# Designing a minibinder against BrxF

The target is the BREX-3 system P-loop-containing protein BrxF, from Planctomycetia.

Target sequence: MSAATKTTLSDAIAQVQRSFHRLVLVVGPTRSGKTPLLREVAEEQSCPILNVNLEFSQRMLDLPRTRRAMKAGTIFKELVAENRGDLLILDNLEVLFDPILQLDPLRLLKSVSRNQSLVASWNGAWQNGALNYAEPDHPEYRLYRNVDVMVVPVGQESTTSH

Starting binder: SRRRRRYRRIIRRFERRSARLIARATTAELRDRLMHEILDAKRAIRARIKNDSDGNDEDLTAELIGELTDVIYKLMKELAQ

In silico complex, binder last:
Amino acid sequence: MSAATKTTLSDAIAQVQRSFHRLVLVVGPTRSGKTPLLREVAEEQSCPILNVNLEFSQRMLDLPRTRRAMKAGTIFKELVAENRGDLLILDNLEVLFDPILQLDPLRLLKSVSRNQSLVASWNGAWQNGALNYAEPDHPEYRLYRNVDVMVVPVGQESTTSH
Amino acid sequence: SRRRRRYRRIIRRFERRSARLIARATTAELRDRLMHEILDAKRAIRARIKNDSDGNDEDLTAELIGELTDVIYKLMKELAQ
Repeated sequence: MSAATKTTLSDAIAQVQRSFHRLVLVVGPTRSGKTPLLREVAEEQSCPILNVNLEFSQRMLDLPRTRRAMKAGTIFKELVAENRGDLLILDNLEVLFDPILQLDPLRLLKSVSRNQSLVASWNGAWQNGALNYAEPDHPEYRLYRNVDVMVVPVGQESTTSH
Repeated sequence: SRRRRRYRRIIRRFERRSARLIARATTAELRDRLMHEILDAKRAIRARIKNDSDGNDEDLTAELIGELTDVIYKLMKELAQ
């Protein structure tokens, strides 16, 4: 991962402290280097990094299936609250996009970012102010327009892509 | 038939969801293990559908979706290790 991308992320973290939603999304495709980058920043900032897929899926497997959608939002907020601090880094968020859980992942992330600074990886793409996850025919697909949170794109970006 | 199309759709959605997870595997050994788990889950579901000729389709649908979702969560945990 380039030093320029790490510098951009560190600057974004400092900048969002003045924002209503103190949220930075690190956006890139699968295997774009998001996790190594987040681990480096977590070490430099001395902040926790949470594997959301791991922690959340464990709690979902412990619940009766009929209660999962009803409890999903609360469980996520509890996971974030258990890791209170100046900054929390969230990685591996795919579980939040499960259509069965009926969550709005971006809205959920924004809501918990009012009380502490968050950096969250997003396994998708950002272009022209639009943020997506997966592809339009994928069951987990999400599209957000007019995204007003800080986005740091990562991965194999071609500087000539449009 | 409508019954066959519904269950095929459930399996296809599982395949698409699990494919995104397998793409994240960092070693061939992990990827192969996850693939075997996916294939085993599909085999079990297909056998379940074949053997349930008189069941309530709404109940079976909910059970199959739940079982495949549990597989997805298990794959997520294995990927974290």

Every structure and outcome here is a computed prediction, and nothing has been measured.

## 1. Arg17Lys, Glu67Asp, Glu78Met

The binder's Arg17, in helix 1, forms salt bridges with target Asp98 and Glu140. In helix 3, Glu67 grazes target Arg65 and Glu78 has no steady partner. How does this mutant compare with the starting design?

Result: It ranks far worse, and the start remains the incumbent. No reliable binding arrangement is predicted, so there are no contacts to show which substitution is responsible.

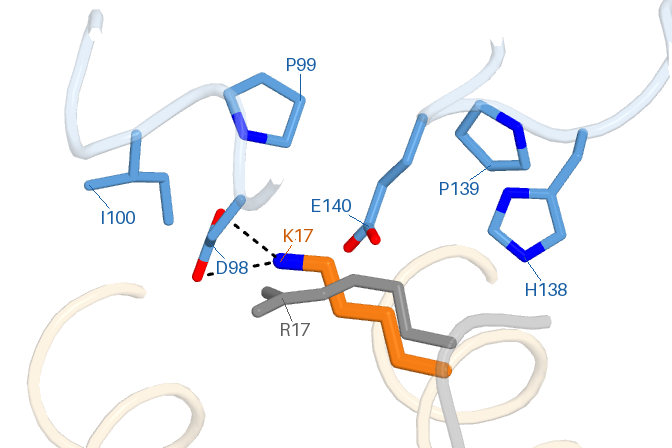
Arg17Lys near target Asp98 and Glu140, with the old side chain gray, the new one orange and target residues blue. In every panel, a dashed line is a polar contact in that particular model; some don't hold up in repeat predictions, and the text doesn't count them.

## 2. Arg17Lys, Tyr73Phe

Binder Tyr73, in helix 3, lies against target Ser57, Met60, Leu61, Arg68 and Val95 and hydrogen-bonds to Asp98. What happens when it loses its hydroxyl and Arg17, paired with two target acids, becomes lysine?

Result: The mutant ranks worse. Lys17 keeps both salt bridges and Phe73 keeps the packing, but the hydrogen bond goes, and binder Arg16 lets go of target Asp137. Either loss could contribute.

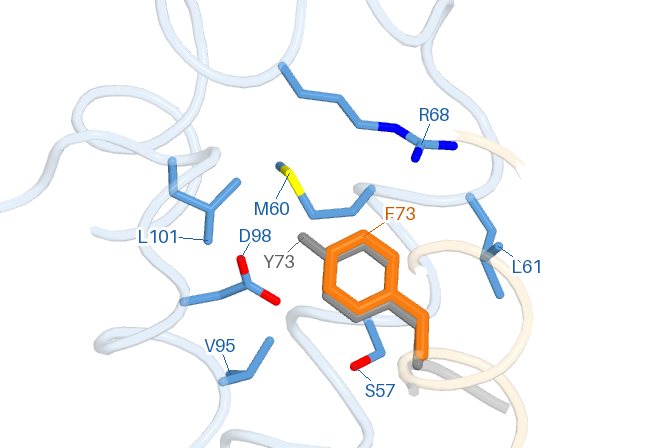
Tyr73Phe among target Met60, Leu61, Val95 and Asp98.

## 3. Lys77Ile

Binder Lys77, in helix 3, touches target Leu54 and Gln58, hydrogen-bonding to the latter. How does a branched hydrocarbon fare here?

Result: Ranking better, this mutant becomes the incumbent. Ile77 rests on Leu54, Gln58 and now Ser57. Nonpolar packing against this target helix probably outweighs the hydrogen bonds lost here and at binder Arg16, Arg20 and Ala25.

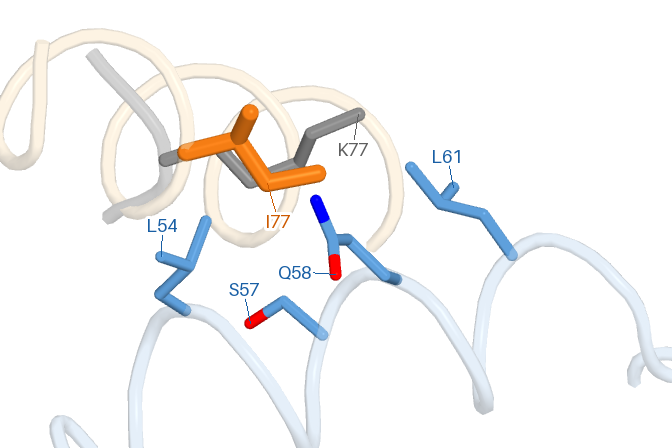
Lys77Ile beside target Leu54, Ser57 and Gln58.

## 4. Gly66Ser

Binder Gly66, in helix 3, only brushes target Arg65. What does a small polar side chain do?

Result: The design ranks worse. Ser66 adds packing against Arg65, so the contacts do not explain the drop.

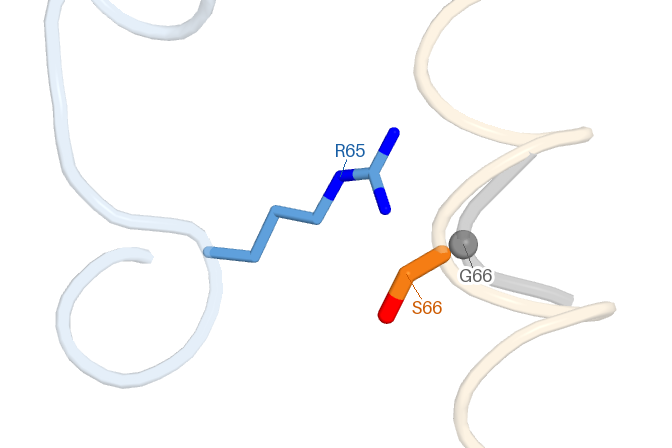
Gly66Ser beside target Arg65.

## 5. Ala25Trp

Binder Ala25 sits in the loop after helix 1, in faint contact with target Arg31. What is the effect of a large aromatic ring?

Result: This mutant ranks far worse. Trp25 finds no steady partner, and binder Arg16 stops packing against target His138. The bulk may disturb the loop and the neighboring helix.

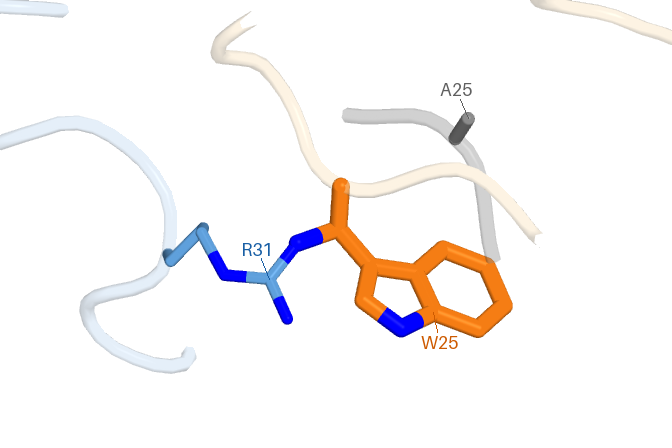
Ala25Trp near target Arg31.

## 6. Arg13Lys, Gly66Ala, Met76Gln

Binder Arg13, in helix 1, touches target Pro139, and Gly66 skims Arg65. Met76, in helix 3, nestles against target Asn53, Glu94 and Val95. How do the three substitutions fare together?

Result: Together they rank far worse. Ala66 meets Arg65, while Gln76 hydrogen-bonds to Asn53 but leaves Glu94. Lys13 loses Pro139, and three other helix 1 arginines shed packing. A polar amide may suit the Val95 surface poorly, though its effect is not isolated.

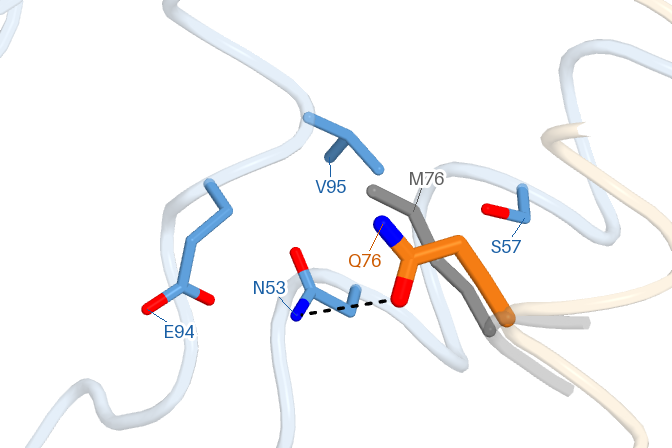
Met76Gln among target Asn53, Glu94 and Val95.

## 7. Arg31Lys, Ile77Lys

The binder's own Arg31, in helix 2, has no steady target contact, while Ile77 covers target Leu54, Ser57 and Gln58. What if both become lysine?

Result: The pair ranks far worse. Lys31 stays off the target, and Lys77 gives up Ser57, although two hydrogen bonds return in helix 1. This fits the preference for isoleucine in mutant 3, but Lys31 may add to the cost.

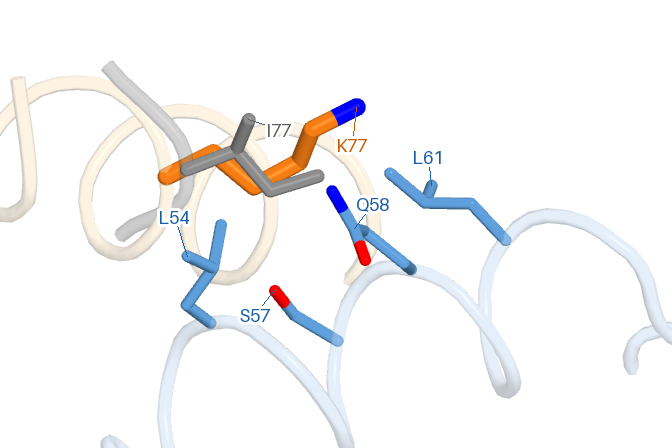
Ile77Lys beside target Leu54, Ser57 and Gln58.

## 8. Arg13Leu, Arg17Glu, Arg20Lys

Along helix 1, Arg13 touches target Pro139, Arg17 pairs with Asp98 and Glu140, and Arg20 pairs with Glu135 while touching Ala134 and His138. How does replacing all three turn out?

Result: The mutant ranks worse than the incumbent. Leu13 loses Pro139, Lys20 only hydrogen-bonds to His138, and Glu17 sits near the like-charged Glu140. Trading salt bridges for repulsion at this acidic loop is a likely cause.

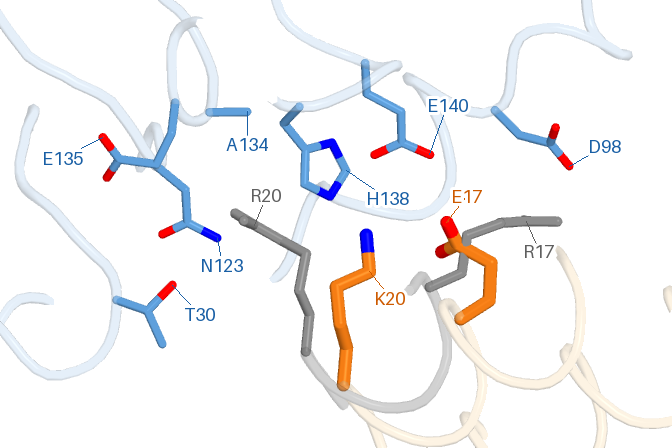
Arg20Lys and Arg17Glu near target Asp98, Glu135, His138 and Glu140.

## 9. Arg13Lys, Glu67Asp

Binder Arg13 rests on target Pro139, and Glu67 hardly reaches Arg65. What comes of shortening both while keeping their charges?

Result: The ranking is about level, so the incumbent stays. Lys13 retains Pro139 and Asp67 forms a salt bridge with Arg65. That bridge may be worth little, or its gain may be offset by Lys13.

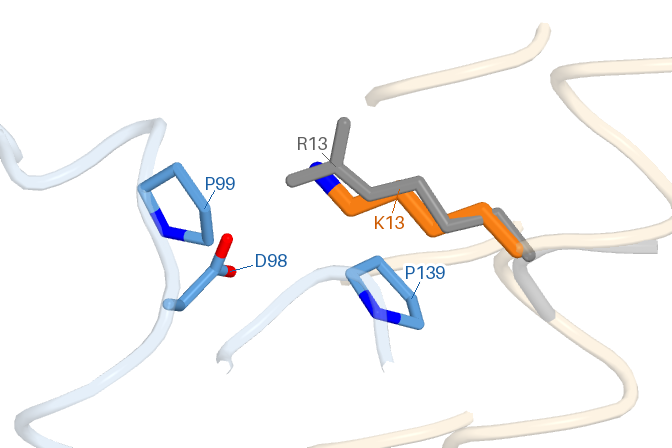
Arg13Lys near target Pro139.

## 10. Asp70Thr

Binder Asp70, in helix 3, touches target Leu61 and forms salt bridges with Arg65 and Arg68. How does a neutral residue of similar size compare?

Result: Threonine ranks far worse, with no dependable placement on the target. This lone substitution suggests that the carboxylate anchors the binder to the two arginines.

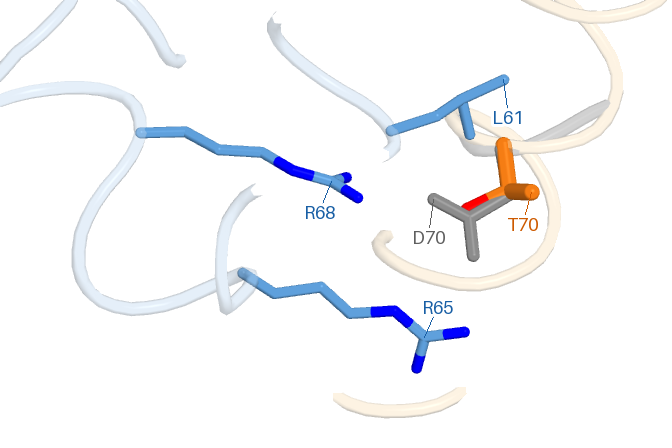
Asp70Thr near target Leu61, Arg65 and Arg68, with the mutant overlaid on the incumbent's pose.

## 11. Arg13Asp, Arg16Ile

Binder Arg13 touches target Pro139. Arg16, a turn along helix 1, lies on Asp137, His138 and Pro139, holding Asp137 by a salt bridge and a hydrogen bond. What follows from replacing both arginines?

Result: The mutant ranks better and takes over as incumbent. Asp13 still touches Pro139, while Ile16 packs against His138 and Pro139 and releases Asp137. A compact nonpolar group may suit those rings, and Asp13 may ease repulsion within the arginine-rich helix. Their contributions cannot be separated.

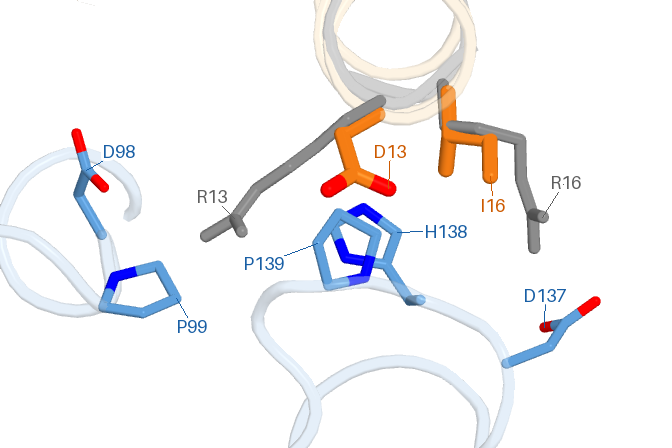
Arg16Ile and Arg13Asp near target Asp137, His138 and Pro139.

## 12. Arg17Lys, Thr26Lys, Glu67Asp

Binder Arg17 pairs with target Asp98 and Glu140 and touches Pro139. Thr26, in a loop, has no steady partner, and Glu67 grazes target Arg65. Where does this combination rank?

Result: It ranks better, and all three substitutions enter the incumbent. Lys17 drops Asp98, keeps Glu140 and Pro139, and adds His138. Asp67 bridges to Arg65, binder Arg20 gains a salt bridge with target Asp137, and Lys26 stays off the target. The new charge pairs may help, but no substitution earns sole credit. Mutant 1 also had Lys17 and Asp67, so their value appears to depend on the surrounding sequence.

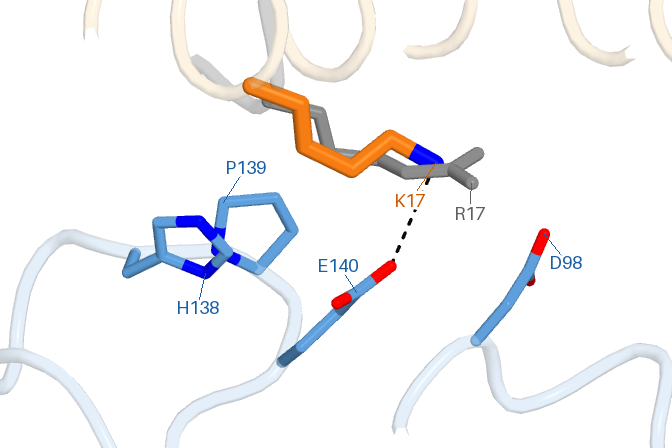
Arg17Lys near target Asp98, His138, Pro139 and Glu140.

## 13. Asp13Glu, Asp70Ser, Met76Leu

Binder Asp13 touches target Pro139, Asp70 pairs with Arg65 and Arg68, and Met76 lies against Asn53, Glu94 and Val95. What do these three substitutions do?

Result: They rank far worse, and the prediction settles on no convincing complex. Given mutant 10, losing the charge at position 70 is the likeliest cause, leaving Glu13 and Leu76 hard to judge.

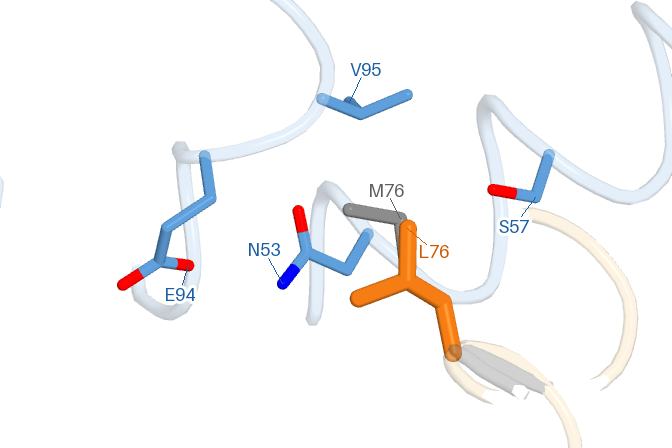
Met76Leu near target Asn53, Glu94 and Val95, with the mutant overlaid on the incumbent's pose.

## 14. Ala23Glu, Tyr73Asp

Binder Ala23, in helix 1, brushes target Arg31, and Tyr73 spans target Ser57, Met60, Leu61, Arg68 and Val95. Each has a target arginine nearby, so how do acids fare?

Result: This design ranks far worse and cannot be placed with confidence. Aspartate probably cannot replace the ring on a largely nonpolar patch, although Glu23 may also contribute.

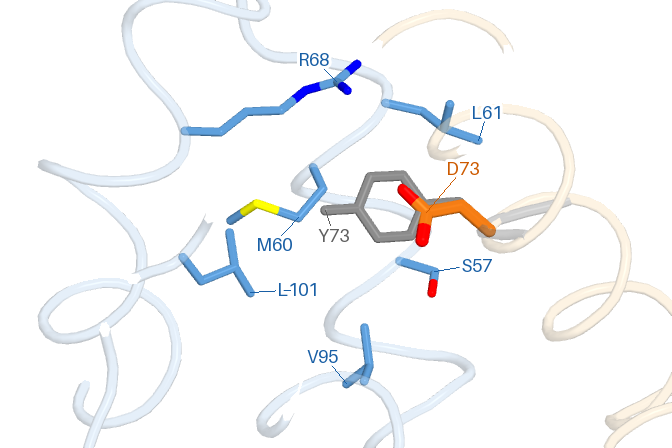
Tyr73Asp near target Met60, Leu61, Arg68 and Val95, with the mutant overlaid on the incumbent's pose.

## 15. Ile16His, Tyr73Asn, Ile77Thr

Binder Ile16 lies on target His138 and Pro139, Tyr73 on the patch around Met60, and Ile77 on Leu54, Ser57 and Gln58. What happens with more polar residues at all three?

Result: The mutant ranks far worse and docks differently. His16 now touches target Arg65, Asn73 meets Pro99 and the backbone of Phe97, and Thr77 has no steady partner. Removing so much nonpolar packing probably undoes the original arrangement.

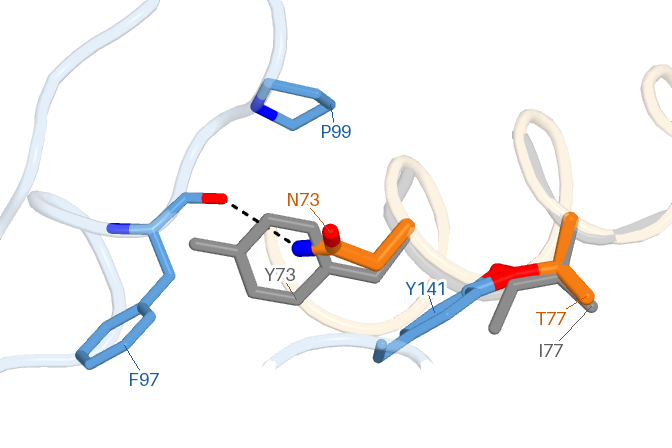
Tyr73Asn and Ile77Thr with target Phe97, Pro99 and Tyr141, the incumbent overlaid on the mutant's pose.

## The final design and what BrxF asks of a binder

Mutant 12 is the overall best. It carries Arg13Asp, Arg16Ile, Arg17Lys, Thr26Lys, Glu67Asp and Lys77Ile, ranks far better than the start, and has a confidently predicted interface.

Final binder: SRRRRRYRRIIRDFEIKSARLIARAKTAELRDRLMHEILDAKRAIRARIKNDSDGNDEDLTAELIGDLTDVIYKLMIELAQ

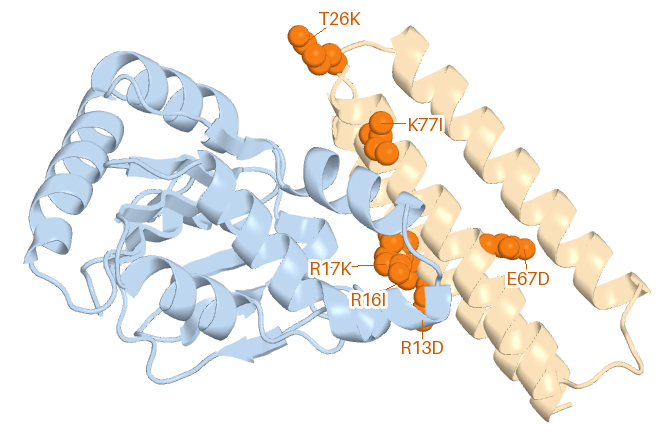
The final complex, with the target pale blue, the binder pale orange and side chains that differ from the start as orange spheres.

On binder helix 3, the predictions favor aspartate at 70, facing target Arg65 and Arg68, and isoleucine at 77, against Leu54, Ser57 and Gln58. They also favor keeping Tyr73 and Met76 on the surface around target Met60, Leu61 and Val95, though neither was changed alone.

On helix 1, they favor positive residues at 17 and 20 for the acidic loop from target Glu135 to Glu140, and Ile16, introduced with Asp13, against His138 and Pro139. Binder Arg24 pairs with target Glu94 but was never varied.

The predictions argue against a neutral residue at binder position 70, small polar residues at 73, lysine at 77, serine at 66, tryptophan at 25 and probably an acid at 17. An added contact does not by itself improve the ranking.